Tuning a minibinder against an Aeromonas monooxygenase

The target was a putative quinol monooxygenase from Aeromonas, possibly just one domain of it. The binding site lay mostly on helices and combined acidic side chains, a lysine and exposed hydrophobic groups.

Target sequence: MTDYERAIQMKIYCVAQYLPKKGCEERLFNALKSLEEGSCQEPGCIQYVTTKRVASPFAEGGGLPIVMNEIWASIDDFEYHCQTKPIKAFFENECLSQNGSVESWDVSIFEGE

Starting binder, 70 residues: SFFSSSGLSEAERERIRRRIEYYERIAKQYREQLRYLEEKGDPADELEILWLKFMIEQLEKAIEYLSSLL

A model of the two together, with the target as the first chain:
């Protein structure tokens, strides 16, 4: 493998943050939780864990209450995941629909080993 | 190193160009699908249309950002 090819095989760490609509916190958490099994079975999935924000004096930064913590073997694996039917359906029904549980979202990705 | 745009190697620039081309191909496919669905006018496609519009916007932003690094 060339040095260039080694560099492009960086893992992708994804922090997908969601602000639920008022009263929709449990609905949103459960919808995200339901994606874990299928997502974890995808070939490039290293981690796919639904979490809730926790308060601490050592965690002063801003963030949204519900976060999907993802690690992918490559950016191609991450992008494939985002286009699968379950993920598209989640985004359509919960984020884009007026009747969805999500008020706003912030998806950030970072590369690393 | 990847910490400065002025320090990009030719290999890094080529990687960026390939990424732009890939996103341009996806955006073209989504624009064609969006035109088809909008012309058809089926209310059942409303969420798919919103998804396509959102995805096209994100692809255009990614292309603009990557292009700015070259």
């Amino acid at each position: 493998m060339t040095d260039y090819e080694r560099a492009i095989q960086m893992k992708i760490y994804c922090v997908a943050q969601y602000l639920p609509k008022k009263g929709c916190e449990e609905r949103l958490f459960n919808a995200l939780k339901s994606l874990e099994e299928g997502s974890c079975q995808e070939p490039g999935c290293i981690q796919y864990v639904t979490t809730k924000r926790v308060a601490s004096p050592f965690a002063e930064g801003g963030g949204l209450p519900i976060v999907m913590n993802e690690i992918w073997a490559s950016i191609d694996d991450f992008e494939y995941h985002c286009q699968t039917k379950p993920i598209k359906a989640f985004f359509e029904n919960e984020c884009l629909s007026q009747n969805g549980s999500v008020e706003s979202w912030d998806v950030s990705i970072f590369e690393g080993e | 190193s990847f910490f400065s745009s002025s320090g990009l190697s030719e290999a890094e620039r080529e990687r960026i160009r390939r990424r732009i081309e890939y996103y341009e191909r996806i955006a073209k496919q989504y624009r064609e699908q969006l035109r088809y669905l909008e012309e058809k006018g089926d209310p059942a496609d409303e969420l798919e249309i919103l998804w396509l519009k959102f995805m096209i916007e994100q692809l255009e932003k990614a292309i603009e950002y990557l292009s700015s690094l070259l």

All structures and effects on binding described here were computed with a model, not measured. The binder used two helices. The first ran past the target's Y4, I8, I75, D76, E79 and Q83, and the second faced its K88, F91, E92, L96, S97 and W105. Mutations were made in the binder, and each variant was compared with the reference, the best design up to that point.

The first variant, E48Y, had a negative predicted effect. The binder's E48 had formed a salt bridge with the target's K88, while sitting near the like-charged E92. With tyrosine, the model could not place the binder reliably, so the new contacts are unknown, but losing the charge pair is a plausible cause.

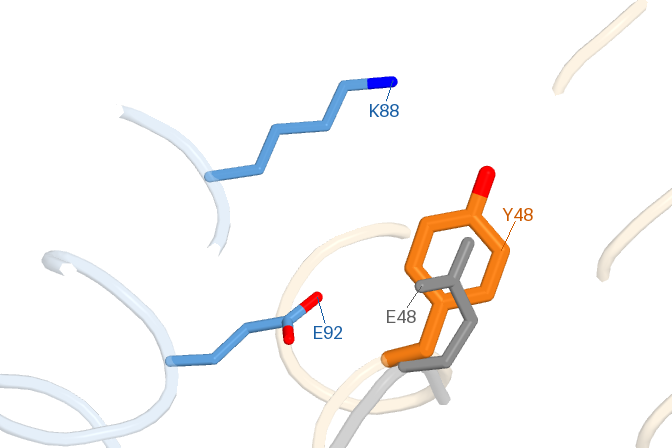
E48Y near the target's K88 and E92, with the old side chain in gray, the new one in orange and target residues in blue. Only one of the repeated predictions is pictured each time, with dashes for its possible hydrogen bonds; the discussion ignores those that don't recur across predictions.

E48L+L50I was also a poorer predicted binder. Its placement was again uncertain, and leucine could not have replaced the salt bridge to K88. The binder's L50 had only grazed the target's L96, but its mutation may have contributed too.

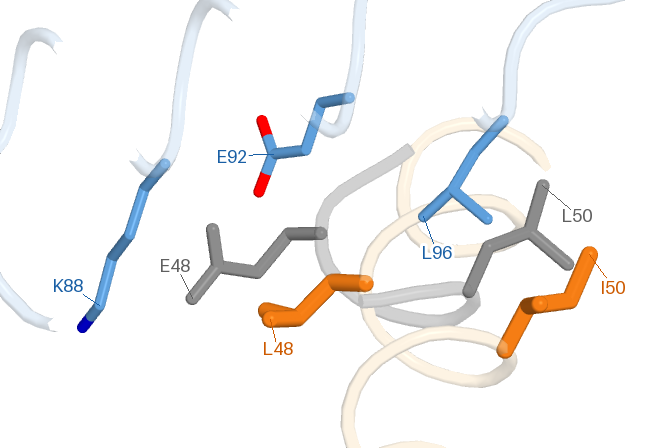
E48L+L50I with the target's K88, E92 and L96.

E12K+L50K was predicted to be tolerated. Binder position 12 made no lasting contact with either charge, and K50 brushed the target's L96 as lightly as leucine had. The starting design remained the reference.

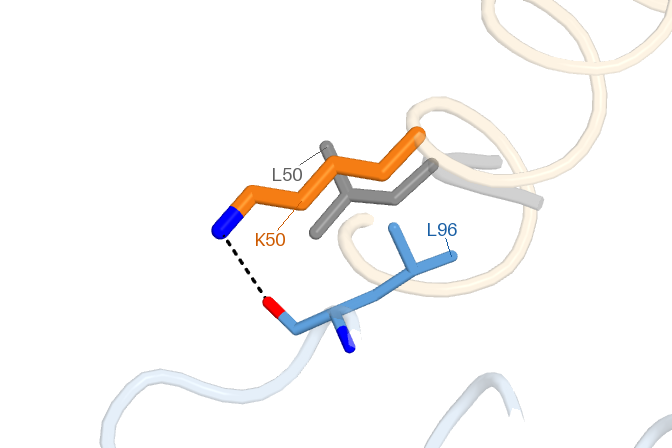
L50K beside the target's L96.

With Y22A+L50F, the modelled interaction got weaker. The binder's Y22 and L50 had been in marginal contact with the target's E79 and L96, respectively. The variant gave no trustworthy arrangement to inspect, so the loss cannot be assigned to either the smaller or the bulkier side chain.

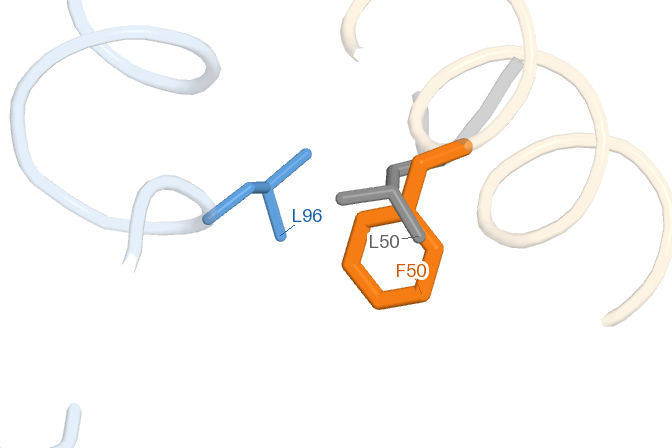
L50F beside the target's L96.

R35K left predicted binding about the same. It exchanged one positive side chain for another at a position on the first helix where neither engaged the target.

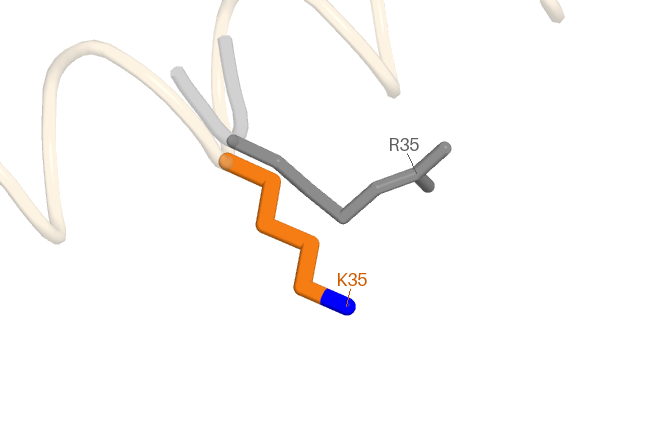
R35K, with no target residue close enough to draw.

E14F also had a neutral predicted effect. The binder's glutamate had just reached the target's Y4, and phenylalanine found no consistent partner.

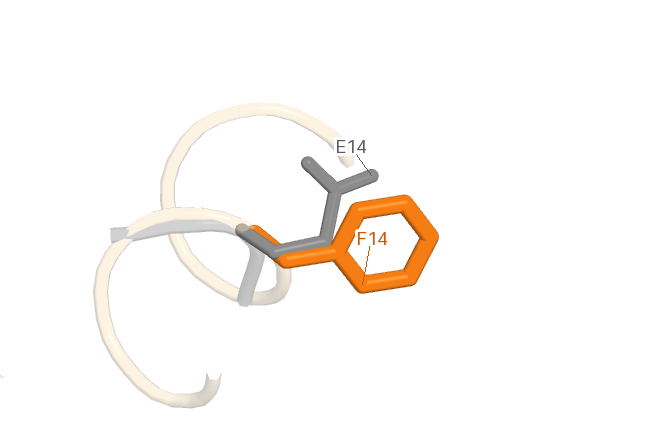
E14F, with no target residue within drawing range.

Y22K was predicted to be advantageous and became the reference. Where tyrosine had skimmed the target's E79, lysine formed salt bridges with both D76 and E79. The binder's R19 gave up its own bridges to that pair, suggesting that position 22 was the better place from which to offer a positive charge. On the second helix, E48 settled against the target's K88 and was no longer close to E92.

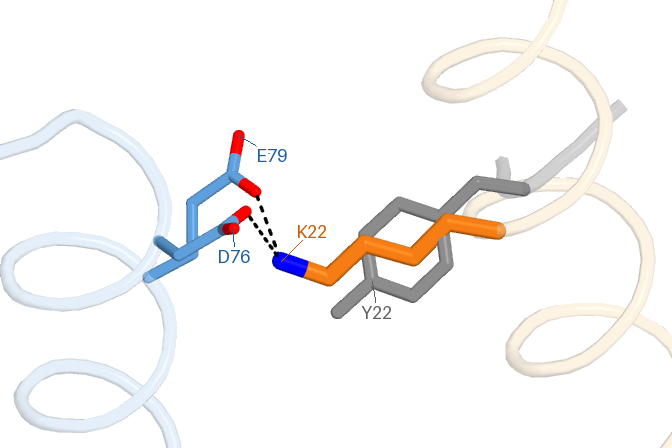
Y22K with the target's D76 and E79.

I26W strengthened the modelled interaction further and was carried forward. Isoleucine had hardly reached the target's Q83, whereas tryptophan lay against both E79 and Q83. These polar side chains have nonpolar stems, and the broad ring probably covered surface that isoleucine was too short to use.

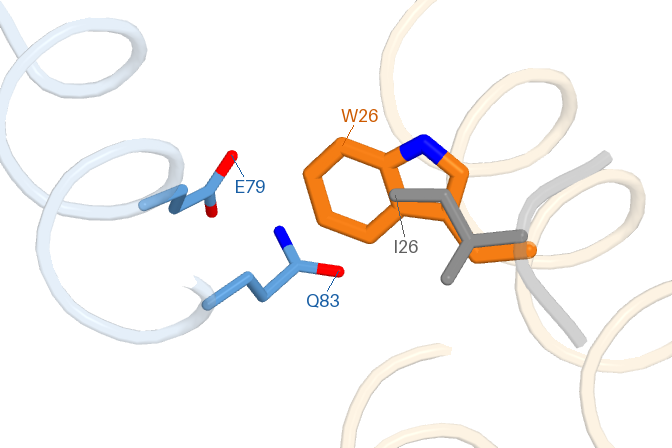
I26W with the target's E79 and Q83.

For R15E, the predicted effect was positive, and it joined the reference. By this stage the binder's R15 had lost its initial hold on the target's Y4 and I8. Glutamate rested against I8, while the binder's A11 met Y4 and its R18 gained a salt bridge with D76. Although F54 lost contact with the target's W105, a better seating of the first helix may explain the gain.

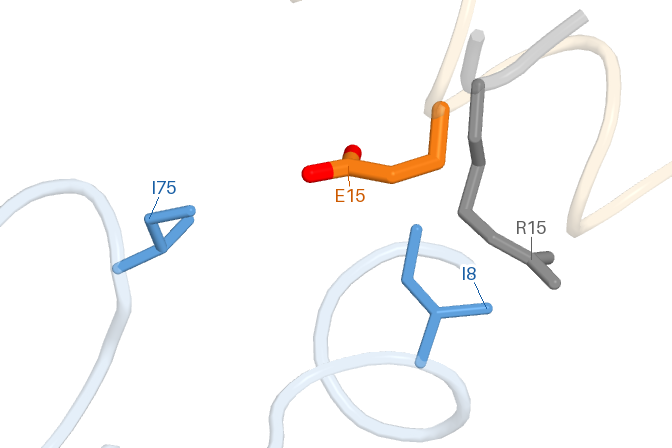
R15E with the target's I8 and I75.

R18K+W51S was less likely to bind, by the model. Lysine did not maintain arginine's salt bridge with the target's D76. The binder's W51 had spanned the target's K88, F91, E92 and L96, of which serine reached only E92. The bridge from E48 to K88 also disappeared, and a new contact between the binder's L47 and L96 evidently did not compensate. Either mutation could have caused the decline.

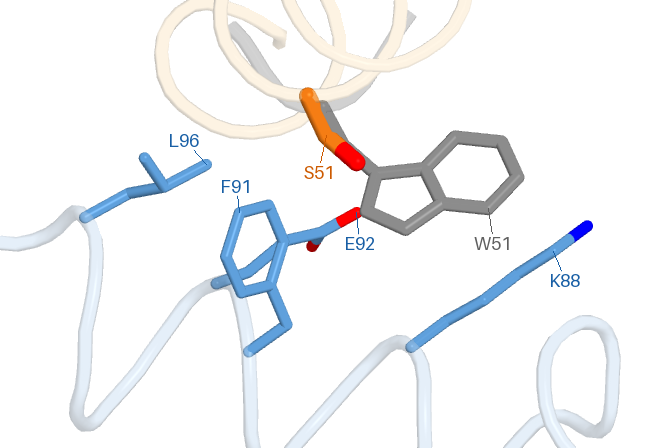
W51S with the target's K88, F91, E92 and L96.

S5P made no real difference to predicted binding. Neither residue in this N-terminal binder loop engaged the target, though the contact between the binder's A11 and the target's Y4 lapsed.

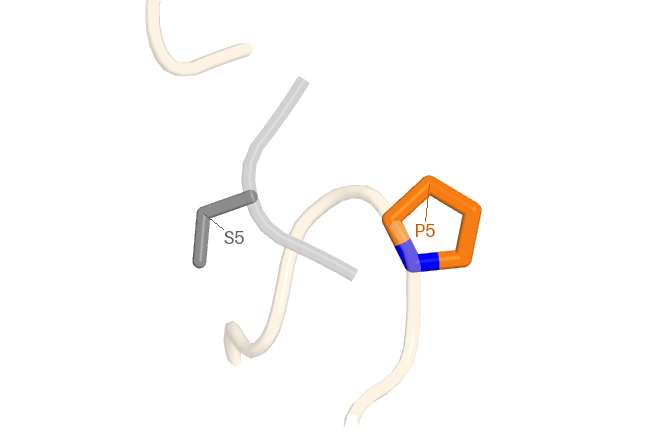
S5P, with the old binder laid onto the new pose and no target residue close enough to draw.

F54L was predicted to be tolerated but was not adopted. Leucine kept phenylalanine's contact with the target's F91, and the binder's L47 picked up L96. An aliphatic side chain apparently served as well as a ring here.

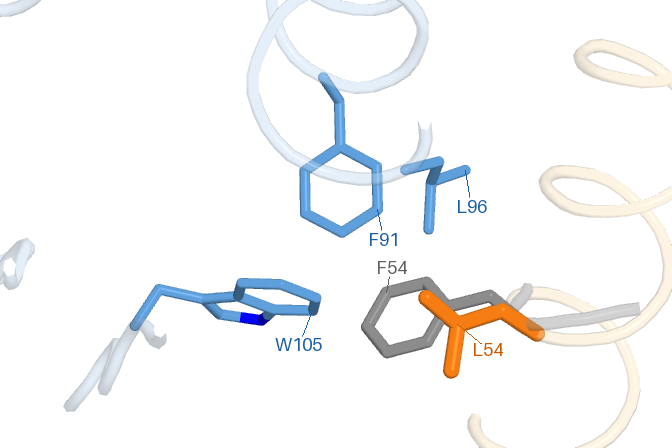
F54L with the target's F91, L96 and W105.

The modelled interaction held level with E10Y. The binder's E10 had been at the fringe of the target's Y4, and tyrosine established no contact in its place.

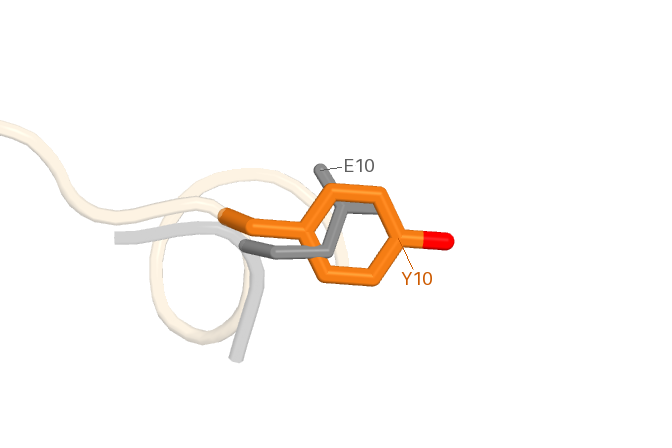
E10Y, with no target residue near enough to show.

Y30Q was predicted to be severely damaging. The binder's tyrosine had hydrogen-bonded to the target's Q83, and glutamine lost touch with the target, although L47 again gained contact with L96. Glutamine can form hydrogen bonds too, so the reach and rigidity of the tyrosine ring probably mattered.

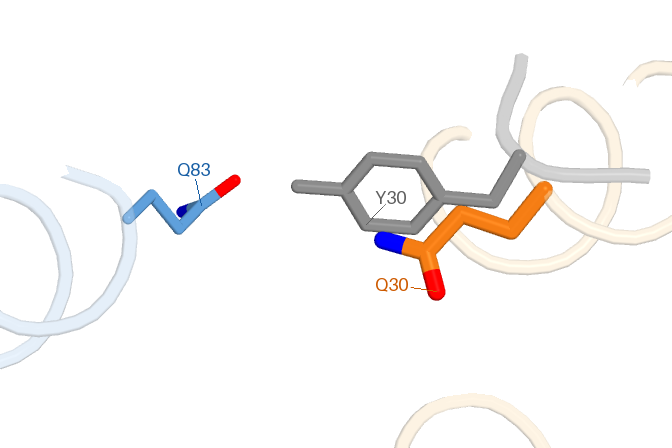
Y30Q beside the target's Q83.

E14K+E48D was a better predicted binder and became the reference. The binder's K14 lay against the target's Y4, where glutamate had by then made no regular contact. D48 preserved the salt bridge with K88, but lost the snug fit against it and sat near the like-charged E92. The binder's W51 also slipped off F91. The new contact with Y4 is a possible source of the gain, but neither mutation was tested alone.

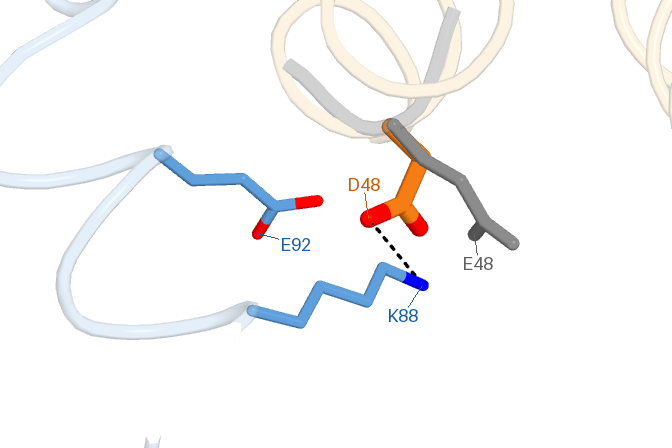
E48D with the target's K88 and E92.

S1W had no appreciable predicted effect. At the tip of the binder's N-terminal loop, tryptophan found no more of a partner than serine had.

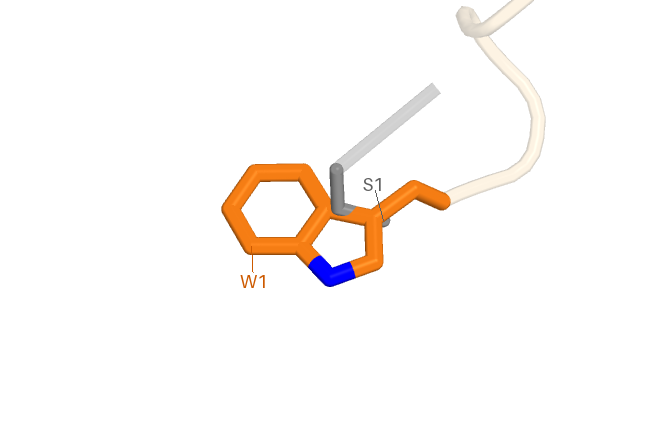
S1W, with the old binder overlaid on the new pose and no target residue close enough to draw.

F54L+E64A was about as likely to bind as the reference, by the model. The binder's F54 was now touching both F91 and W105 on the target, and leucine retained only F91, suggesting that the W105 contact was dispensable. Position 64 stayed out of the interface before and after.

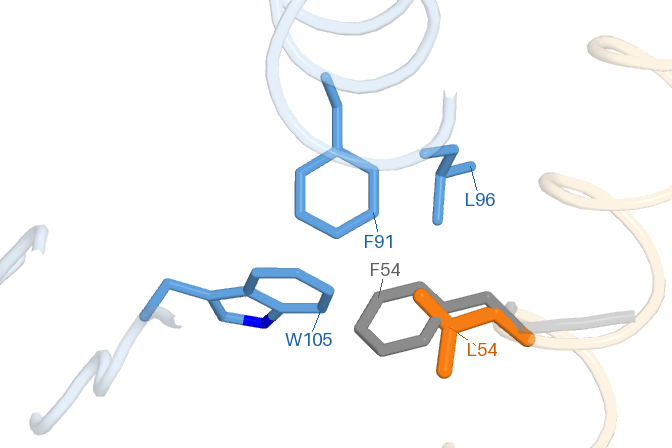
F54L with the target's F91, L96 and W105.

With F2Y+K53Q, the modelled interaction was essentially unchanged. Neither the binder's loop position 2 nor position 53 on its second helix engaged the target, with old or new side chains.

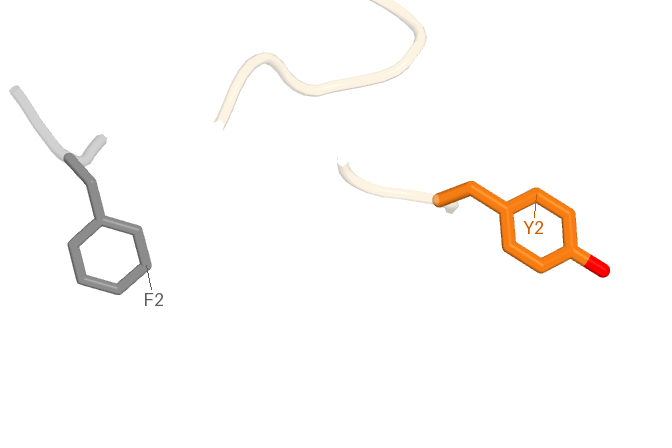
F2Y, with the old binder laid onto the new pose and no target residue within drawing range.

F2Y alone was likewise predicted to be tolerated. The added hydroxyl gave the binder's loop no hold on the target, and the reference stayed as it was.

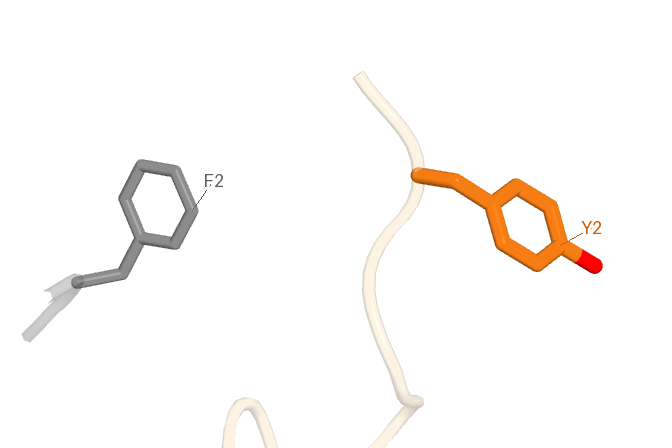
F2Y, with the old binder overlaid on the new pose and no target residue near enough to show.

The best design overall carried E14K+R15E+Y22K+I26W+E48D. It was a far better predicted binder than the starting design, and the model was confident in its interface.

Final binder sequence: SFFSSSGLSEAERKEIRRRIEKYERWAKQYREQLRYLEEKGDPADELDILWLKFMIEQLEKAIEYLSSLL

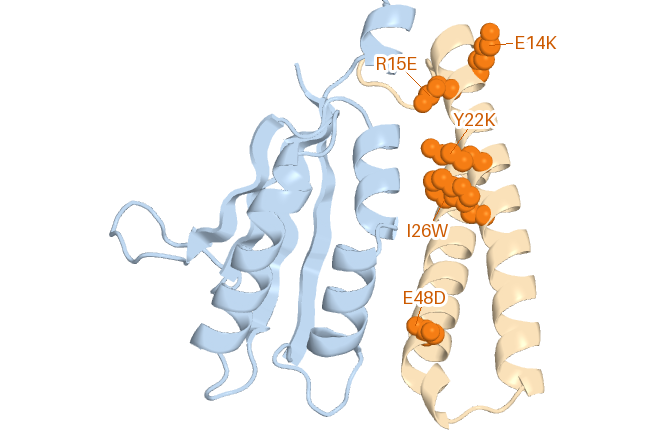
The whole final complex, with the target in pale blue, the binder in pale orange and side chains that differ from the start as orange spheres.

On the binder's first helix, the predictions favored positive charge facing the target's D76 and E79, supplied by K22 and supported by R18. They favored a large ring at binder position 26 to cover E79 and Q83, and tyrosine at 30 to hydrogen-bond with Q83. The binder's Y23 also bonded to E79, though it was never varied. Near the target's Y4, the preferred design had A11, K14 and E15, the last helping perhaps indirectly, since its contact with I8 did not persist.

On the second helix, the predictions favored an acidic residue at binder position 48 to pair with the target's K88, even with E92 nearby. The best design kept tryptophan at 51, across the target's K88, E92 and L96, and either phenylalanine or leucine suited position 54 against F91. The changes to avoid, by the model, were glutamine at 30, an uncharged side chain at 48 and, with less certainty, shrinking W51 or replacing R18. Mutations in the N-terminal loop or at other positions away from the target brought no predicted gain.